The target is a DUF503 domain-containing protein from Bacillales.

Target sequence: MIIGTMTCHCRVPASTSLKDKRRVIKSVITRIKNRYNVSIAEVDMQDHQQLATIGMGVVANTKKQVERELNFALKVLDGEHELEVLSVDHWVG

Starting nanobody, numbered sequentially rather than by antibody convention: QVQLVESGGGLVQAGDSLRLACAASGITSRLKLMGWFRQAPGKEREYIARIRRSDGTTYYADSVKGRYTISRDNAKNTAYLQMNSLKPEDTANYYCAASLIDFEGDFEELVQYWGQGTQVTVSS

Predicted starting complex, target first:
């Protein structure tokens, strides 16, 4: 059993309210949940008007499959026009 | 976003050397890997080399091992491809590529950003 996690530190640069930020974050989280088998949530900065920390987790039987699923989800995050991915931390065990 | 711009392509003769450069602009601090692919007319895109920006670790495809060297200059947000002993078979459009993650898997699957390409033509 191989488990991998990814922490994405993000910003919603056009956000002018907590409601604006949460709309963008909820939308992208839902899109990833519908397309990929990853556990995903906003895990920090929930009350910040522009910043969000998104955590993701994958379990599979190979390191390659864990890395592949995490990378697919990351590409969706980075492709979201309203969202900036500032940094990514990861661990695969 | 990140934009990648290649330079240094051109027409050379077999046996010549050529140095390609790929300059990254935008939010470049998040790029973990930079690398190169090539595509000859009518063929699928072929992986060439990649470099990890943090420590300079390099990886090469077997087809170019010993002839090509990848390097980087993080202060300029630039990756370089030195190509030596060029052959007509090296004729292709050369694409810069970059990824946000440094996983060990297939680099093509990791690529988030592609350049527009620079043509290298090697005449016999």
């Amino acid at each position: 059993m191989i488990i991998g996690t990814m922490t994405c530190h993000c910003r919603v640069p056009a956000s002018t309210s907590l409601k604006d930020k949460r709309r963008v974050i909820k939308s992208v989280i839902t899109r990833i949940k519908n397309r990929y088998n990853v556990s995903i949530a906003e895990v920090d900065m929930q009350d910040h008007q522009q910043l969000a920390t998104i955590g993701m987790g994958v379990v599979a039987n190979t390191k390659k499959q864990v890395e592949r699923e995490l990378n697919f989800a990351l590409k969706v995050l980075d492709g979201e026009h309203e969202l900036e991915v500032l940094s990514v931390d990861h661990w695969v065990g | 976003q990140v934009q990648l711009v290649e330079s240094g392509g051109g027409l050379v003769q077999a046996g010549d050397s050529l140095r390609l450069a790929c300059a990254a602009s935008g939010i470049t601090s998040r790029l973990k890997l930079m690398g190169w692919f090539r595509q000859a007319p009518g063929k699928e895109r072929e992986y060439i080399a990649r470099i990890r920006r943090s420590d300079g670790t390099t990886y090469y495809a077997d087809s170019v091992k010993g002839r090509y060297t990848i390097s980087r200059d993080n202060a300029k947000n630039t990756a370089y491809l030195q190509m030596n002993s060029l052959k007509p078979e090296d004729t292709a459009n050369y694409y810069c590529a970059a990824s946000l993650i440094d996983f060990e898997g297939d680099f093509e699957e990791l690529v988030q950003y592609w350049g527009q390409g620079t043509q290298v033509t090697v005449s016999s």

All structures and outcomes here are computed predictions, not laboratory measurements.

Under Leu100Ile and Gln112His, both in the nanobody's CDR3, predicted affinity for the target goes up. Ile100 packs against the target's helical Leu74 and Asp78, as leucine does. His112 stays against target Lys75 but leaves Asp78, hydrogen-bonding to Asn71 instead, and binder Ile101 gains contact with target Val88. Either substitution could be responsible, and both pass into the running best.

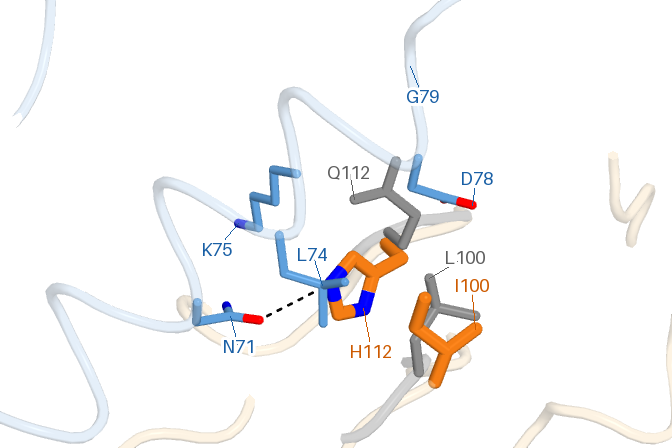
Leu100Ile and Gln112His beside target Asn71, Leu74, Lys75 and Asp78, with old side chains gray, new ones orange and target residues blue. Throughout, dashed lines are the polar contacts of just the one model drawn; the description keeps to bonds found in a majority of the models.

With Arg30Lys in CDR1, the nanobody is predicted to bind much more tightly. Both residues form a salt bridge with target Asp78 and a hydrogen bond to the backbone of Val85, linking a helix to a strand. Elsewhere, binder Gln1 gains contact with target Glu84, while CDR3 loses contacts with Glu67, Val88 and His90. These changes do not explain so large a gain, though the compact amine may fit better than a broad guanidinium. Lys30 is carried forward.

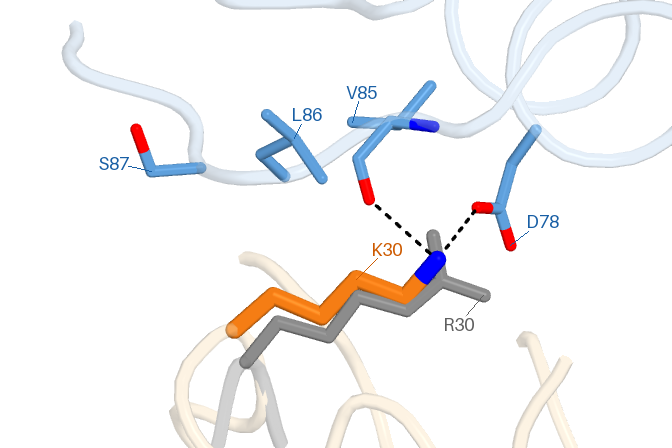
Arg30Lys beside target Asp78, Val85 and Leu86.

The candidate bearing Lys30Gln underperforms the running best in prediction. Neutral glutamine only grazes target Asp78, Val85 and Leu86, keeping neither the salt bridge nor the backbone hydrogen bond. CDR3 recovers its three lost contacts, yet this does not compensate, which suggests that the charged link matters more. Lysine stays.

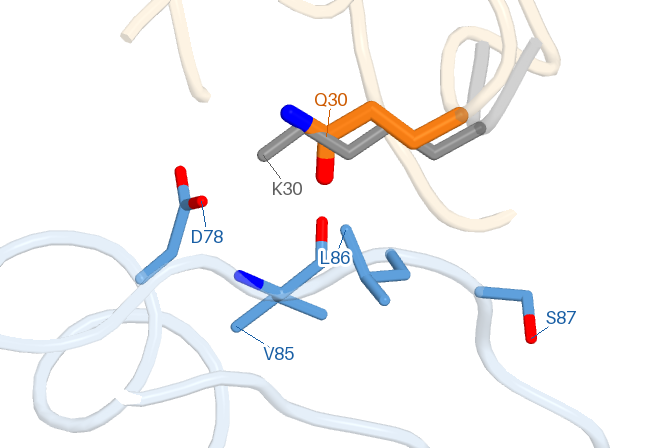
Lys30Gln beside target Asp78, Val85 and Leu86.

For Phe103Asn with His112Ser, the computed outcome is a binder likely looser than the running best. In CDR3, Phe103 lies across target Met6, Glu67, Leu70, Asn71 and His90, whereas the small, polar asparagine retains only His90. Ser112 loses the bond to Asn71 and scarcely reaches Lys75. Binder Lys30 and Lys32 also lose their hydrogen bonds to the target backbone. Reduced coverage plausibly contributes, and the pair is dropped.

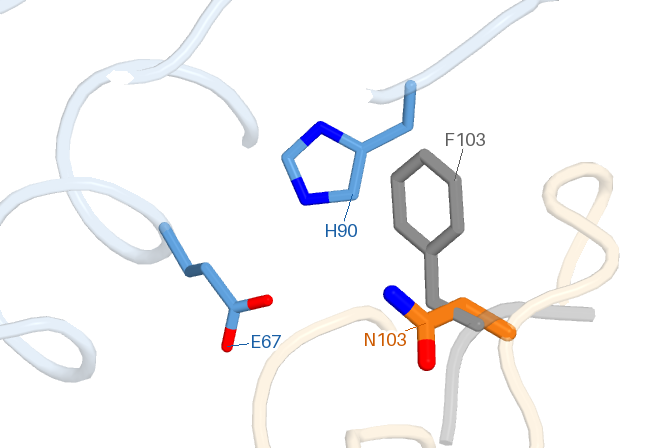
Phe103Asn beside target Glu67 and His90, with the old binder laid onto the new pose.

Under Phe103Ile and Tyr113Val, predicted affinity falls sharply. Ile103 still meets target Glu67, Asn71 and His90 but misses the nonpolar Met6 and Leu70, so hydrophobicity without the ring's reach may be insufficient. At the end of CDR3, Tyr113 packs against target Asp78 and hydrogen-bonds to it, while valine finds no lasting contact. The two losses cannot be weighed separately, and neither substitution is kept.

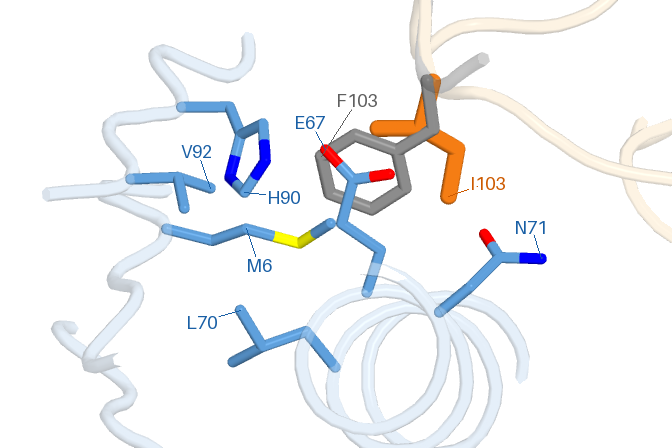
Phe103Ile beside target Met6, Glu67, Leu70, Asn71 and His90.

With Ile27Arg and Phe103Leu, the nanobody is expected to bind much more loosely. In CDR1, Ile27 rests on the target's strand residues Glu84 and Leu86. Arginine keeps only Glu84 and forms no salt bridge with it. Leu103 touches target Glu67 and His90 but also misses Met6 and Leu70, and binder Lys30 loses its bond to Val85. Thinner nonpolar packing is a plausible cause, and the running best stands.

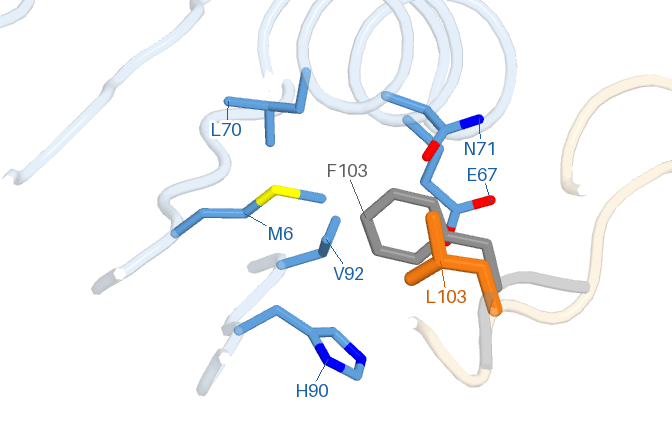
Phe103Leu beside target Met6, Glu67, Leu70 and His90.

The candidate bearing Lys30Phe and Asp106Gln is predicted to fall far short of the running best. Its placement on the target is too uncertain for contacts to be read. In the running best, CDR3's Asp106 has no steady partner, whereas Lys30 makes a salt bridge that phenylalanine cannot. Position 30 is therefore the likelier cause, though it is not isolated. Both substitutions are discarded.

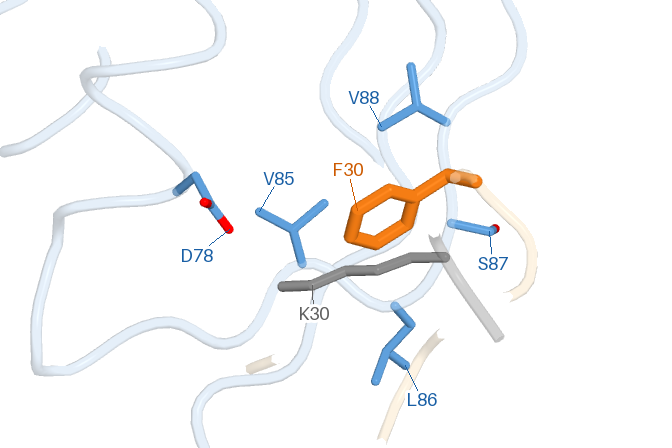
Lys30Phe with target Asp78, Val85 and Leu86.

For Ile27Ser with Lys30Leu, the prediction is a looser binder. Ser27 leaves target Leu86 and only brushes Glu84. Leu30 packs on Val85 and Leu86 but gives up both of lysine's polar bonds, and binder Lys32 loses its hydrogen bond to the backbone of target Val88. The new packing apparently does not repay these losses, so the pair is not retained.

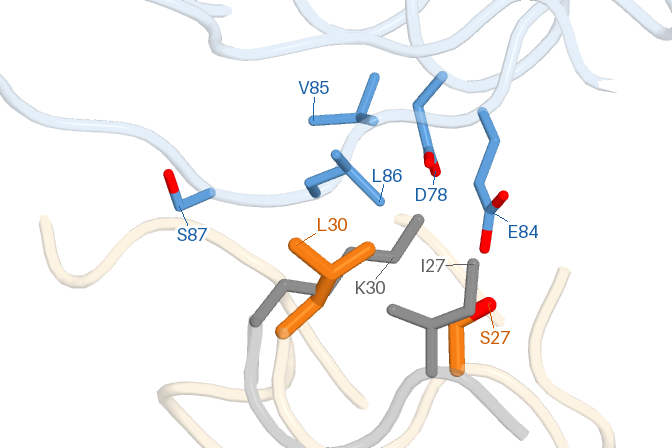
Ile27Ser and Lys30Leu beside target Asp78, Glu84, Val85 and Leu86.

Under Ile101Pro and Gly105Ser, both in CDR3, modelled affinity rises. Pro101 keeps isoleucine's contact with target Met6 and adds Leu74. Where glycine hardly touches target Glu67, Ser105 hydrogen-bonds to it through both backbone and side chain. Binder Ile100 now reaches target Val88, Asp102 regains its bond to His90, and Lys30 packs on Val85. Both substitutions restrict backbone freedom and may steady the loop, although their shares are unknown. Both join the running best.

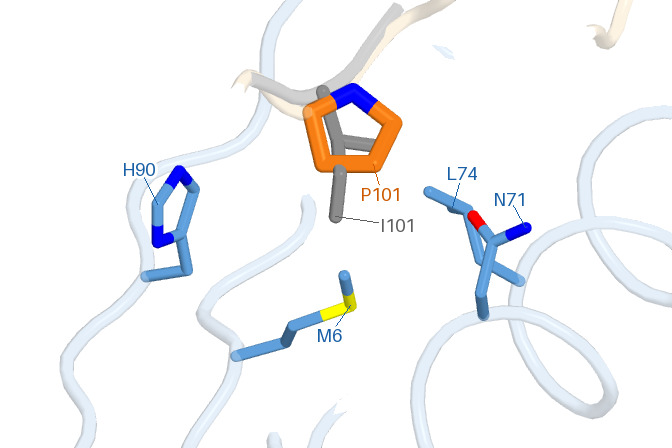
Ile101Pro beside target Met6, Leu74 and His90.

With Glu104Gly, the nanobody is predicted to bind about as well as the running best. This CDR3 glutamate forms a salt bridge with target Lys63 and a backbone hydrogen bond to Glu67, while glycine just skims Glu67. The bridge seems to be worth little, perhaps because water competes for both charges. Glu104 remains.

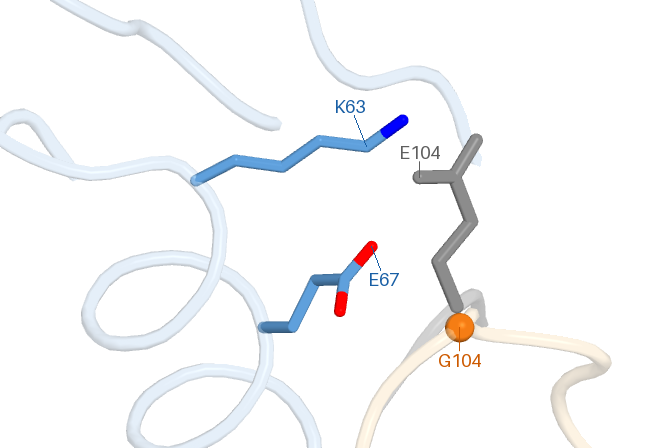
Glu104Gly beside target Lys63 and Glu67.

The candidate bearing Lys30Pro and Asp102Ser performs far below the running best in prediction. Proline, with neither a charge nor a hydrogen-bond donor, leaves target Asp78 and Val85 and rests on Leu86. Ser102 still bonds to target His90, now through its backbone. Binder Ile27, Pro101 and Glu109 each lose a contact as well. Removal of the lysine is the more obvious suspect, and neither change is kept.

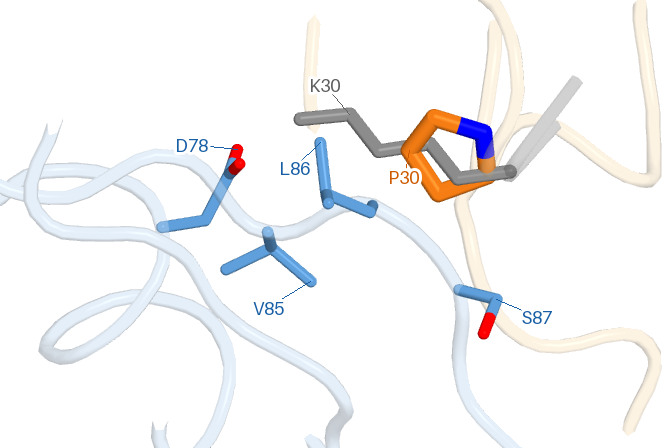
Lys30Pro beside target Asp78, Val85 and Leu86.

For Lys30Tyr with His112Gln, the computed outcome is a much looser binder. Tyr30 packs on target Asp78 and Val85 and hydrogen-bonds to Asp78, but lacks the charge and the bond to the Val85 backbone. Gln112 switches its hydrogen bond from target Asn71 back to Asp78, and binder Pro101 loses Met6. Neutral donors to Asp78 seem a poor substitute for the salt bridge. The running best is unchanged.

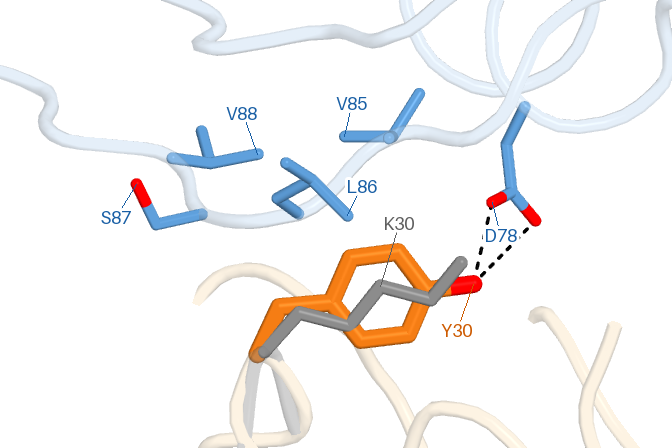
Lys30Tyr beside target Asp78, Val85 and Leu86.

Under Ile100Asn and Asp102Tyr, predicted affinity drops steeply. Polar Asn100 abandons isoleucine's packing on target Leu74, Asp78 and Val88. Tyr102 keeps a hydrogen bond to His90, adds a backbone bond to Asn71, and spreads over Met6, Leu74, Val88 and His90. The nanobody shifts, however, and its Ile27 comes away from target Glu84 and Leu86. Extensive contact by one residue may be of little use if the rest is displaced. The pair is set aside.

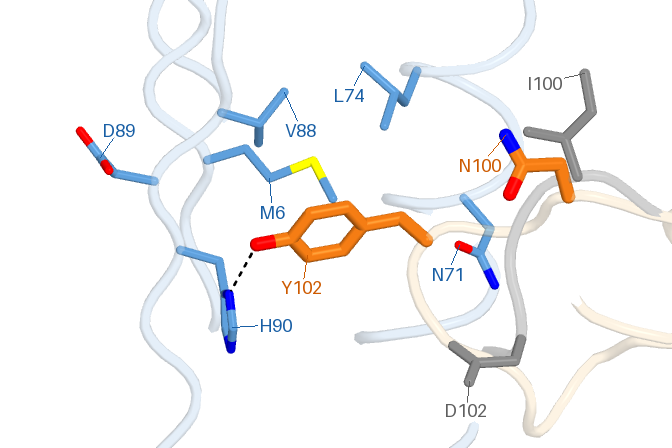
Ile100Asn and Asp102Tyr beside target Met6, Leu74, Val88 and His90, with the old binder laid onto the new pose.

With Ile100Phe and Tyr113Ser, the nanobody is expected to bind far more loosely. Phe100 keeps target Leu74 and Asp78 but, despite its size, loses Val88. Ser113 lacks tyrosine's hydrogen bond to Asp78, and binder Asp102 lets go of target His90. A new bond from binder Ser29 to the target's Leu86 backbone does not offset this. A poorly fitting ring, the missing tyrosine or both could be responsible, and neither substitution survives.

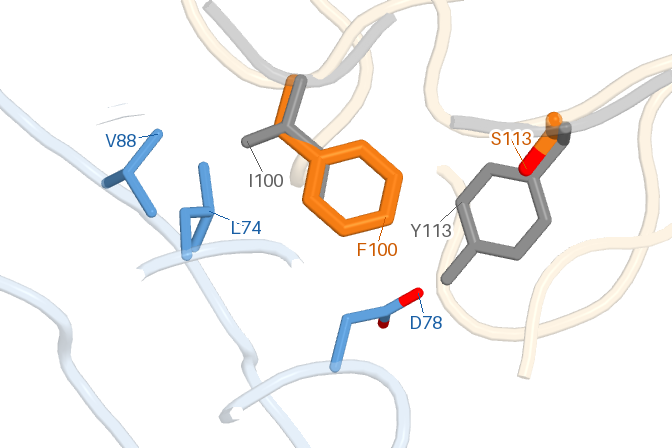
Ile100Phe and Tyr113Ser beside target Leu74, Asp78 and Val88.

The candidate bearing Ser29Thr is predicted to perform like the running best. Either residue at this CDR1 position makes only glancing contact with target Leu86, so the extra methyl group probably finds little to bury. Serine is retained.

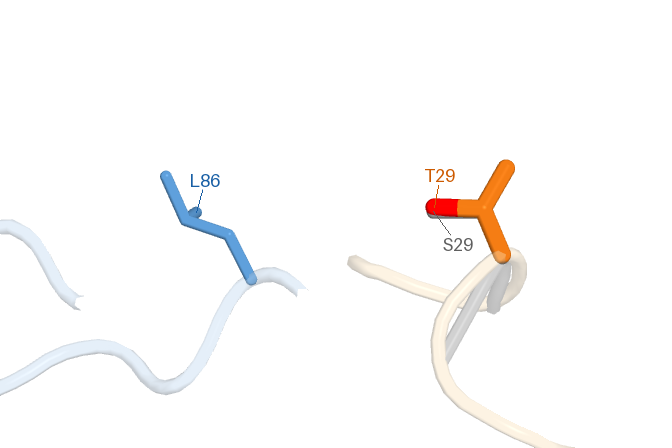
Ser29Thr beside target Leu86.

For Lys30Phe with Pro101Lys, the prediction is a far looser binder, with no reliable placement on the target. The substitutions remove the charge that pairs with target Asp78 and introduce one where proline meets the nonpolar Met6 and Leu74. Either could be disruptive, though both candidates containing Phe30 lack a dependable pose. Neither is adopted.

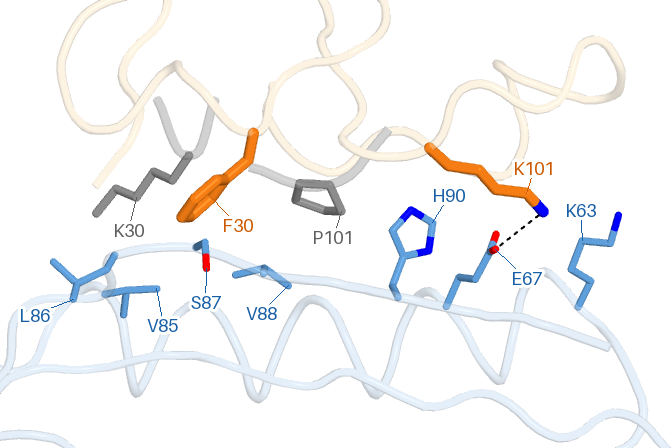
Lys30Phe and Pro101Lys with target Glu67, Val85, Val88 and His90.

The best design overall carries Arg30Lys, Leu100Ile, Ile101Pro, Gly105Ser and Gln112His. Its interface is modelled with confidence, and it is predicted to bind far better than the starting nanobody.

Final sequence: QVQLVESGGGLVQAGDSLRLACAASGITSKLKLMGWFRQAPGKEREYIARIRRSDGTTYYADSVKGRYTISRDNAKNTAYLQMNSLKPEDTANYYCAASIPDFESDFEELVHYWGQGTQVTVSS

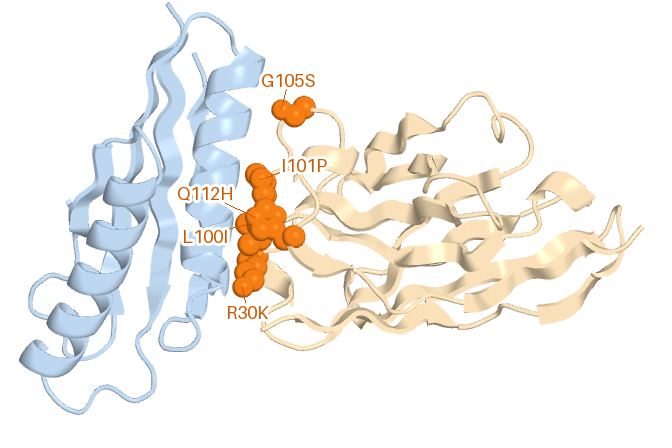
The final complex, with the target pale blue, the binder pale orange and side chains that differ from the start as orange spheres.

The predictions favor a binder that spans the target's helix and neighboring strands. The clearest preference is for lysine at binder position 30, joining target Asp78 to the Val85 backbone. Arginine makes the same bonds but fares much worse, and every candidate with a neutral residue there loses ground.

The remaining preferences come from paired substitutions and are less certain. The target's nonpolar surface of Met6, Leu70, Leu74 and Val88 appears best served by the binder's compact Ile100 and Pro101 and aromatic Phe103, with Ile27 covering target Leu86. Among polar contacts, the predictions favor binder Ser105 at target Glu67, His112 at Asn71 and Tyr113 at Asp78. Binder Lys32, Asp102, Glu109 and Val111 supply further hydrogen bonds, while positions 29 and 104 tolerate the changes tried. The changes to avoid are removing the charge at 30, shrinking the rings at 103 or 113, and putting polar side chains at 27, 100 or 101.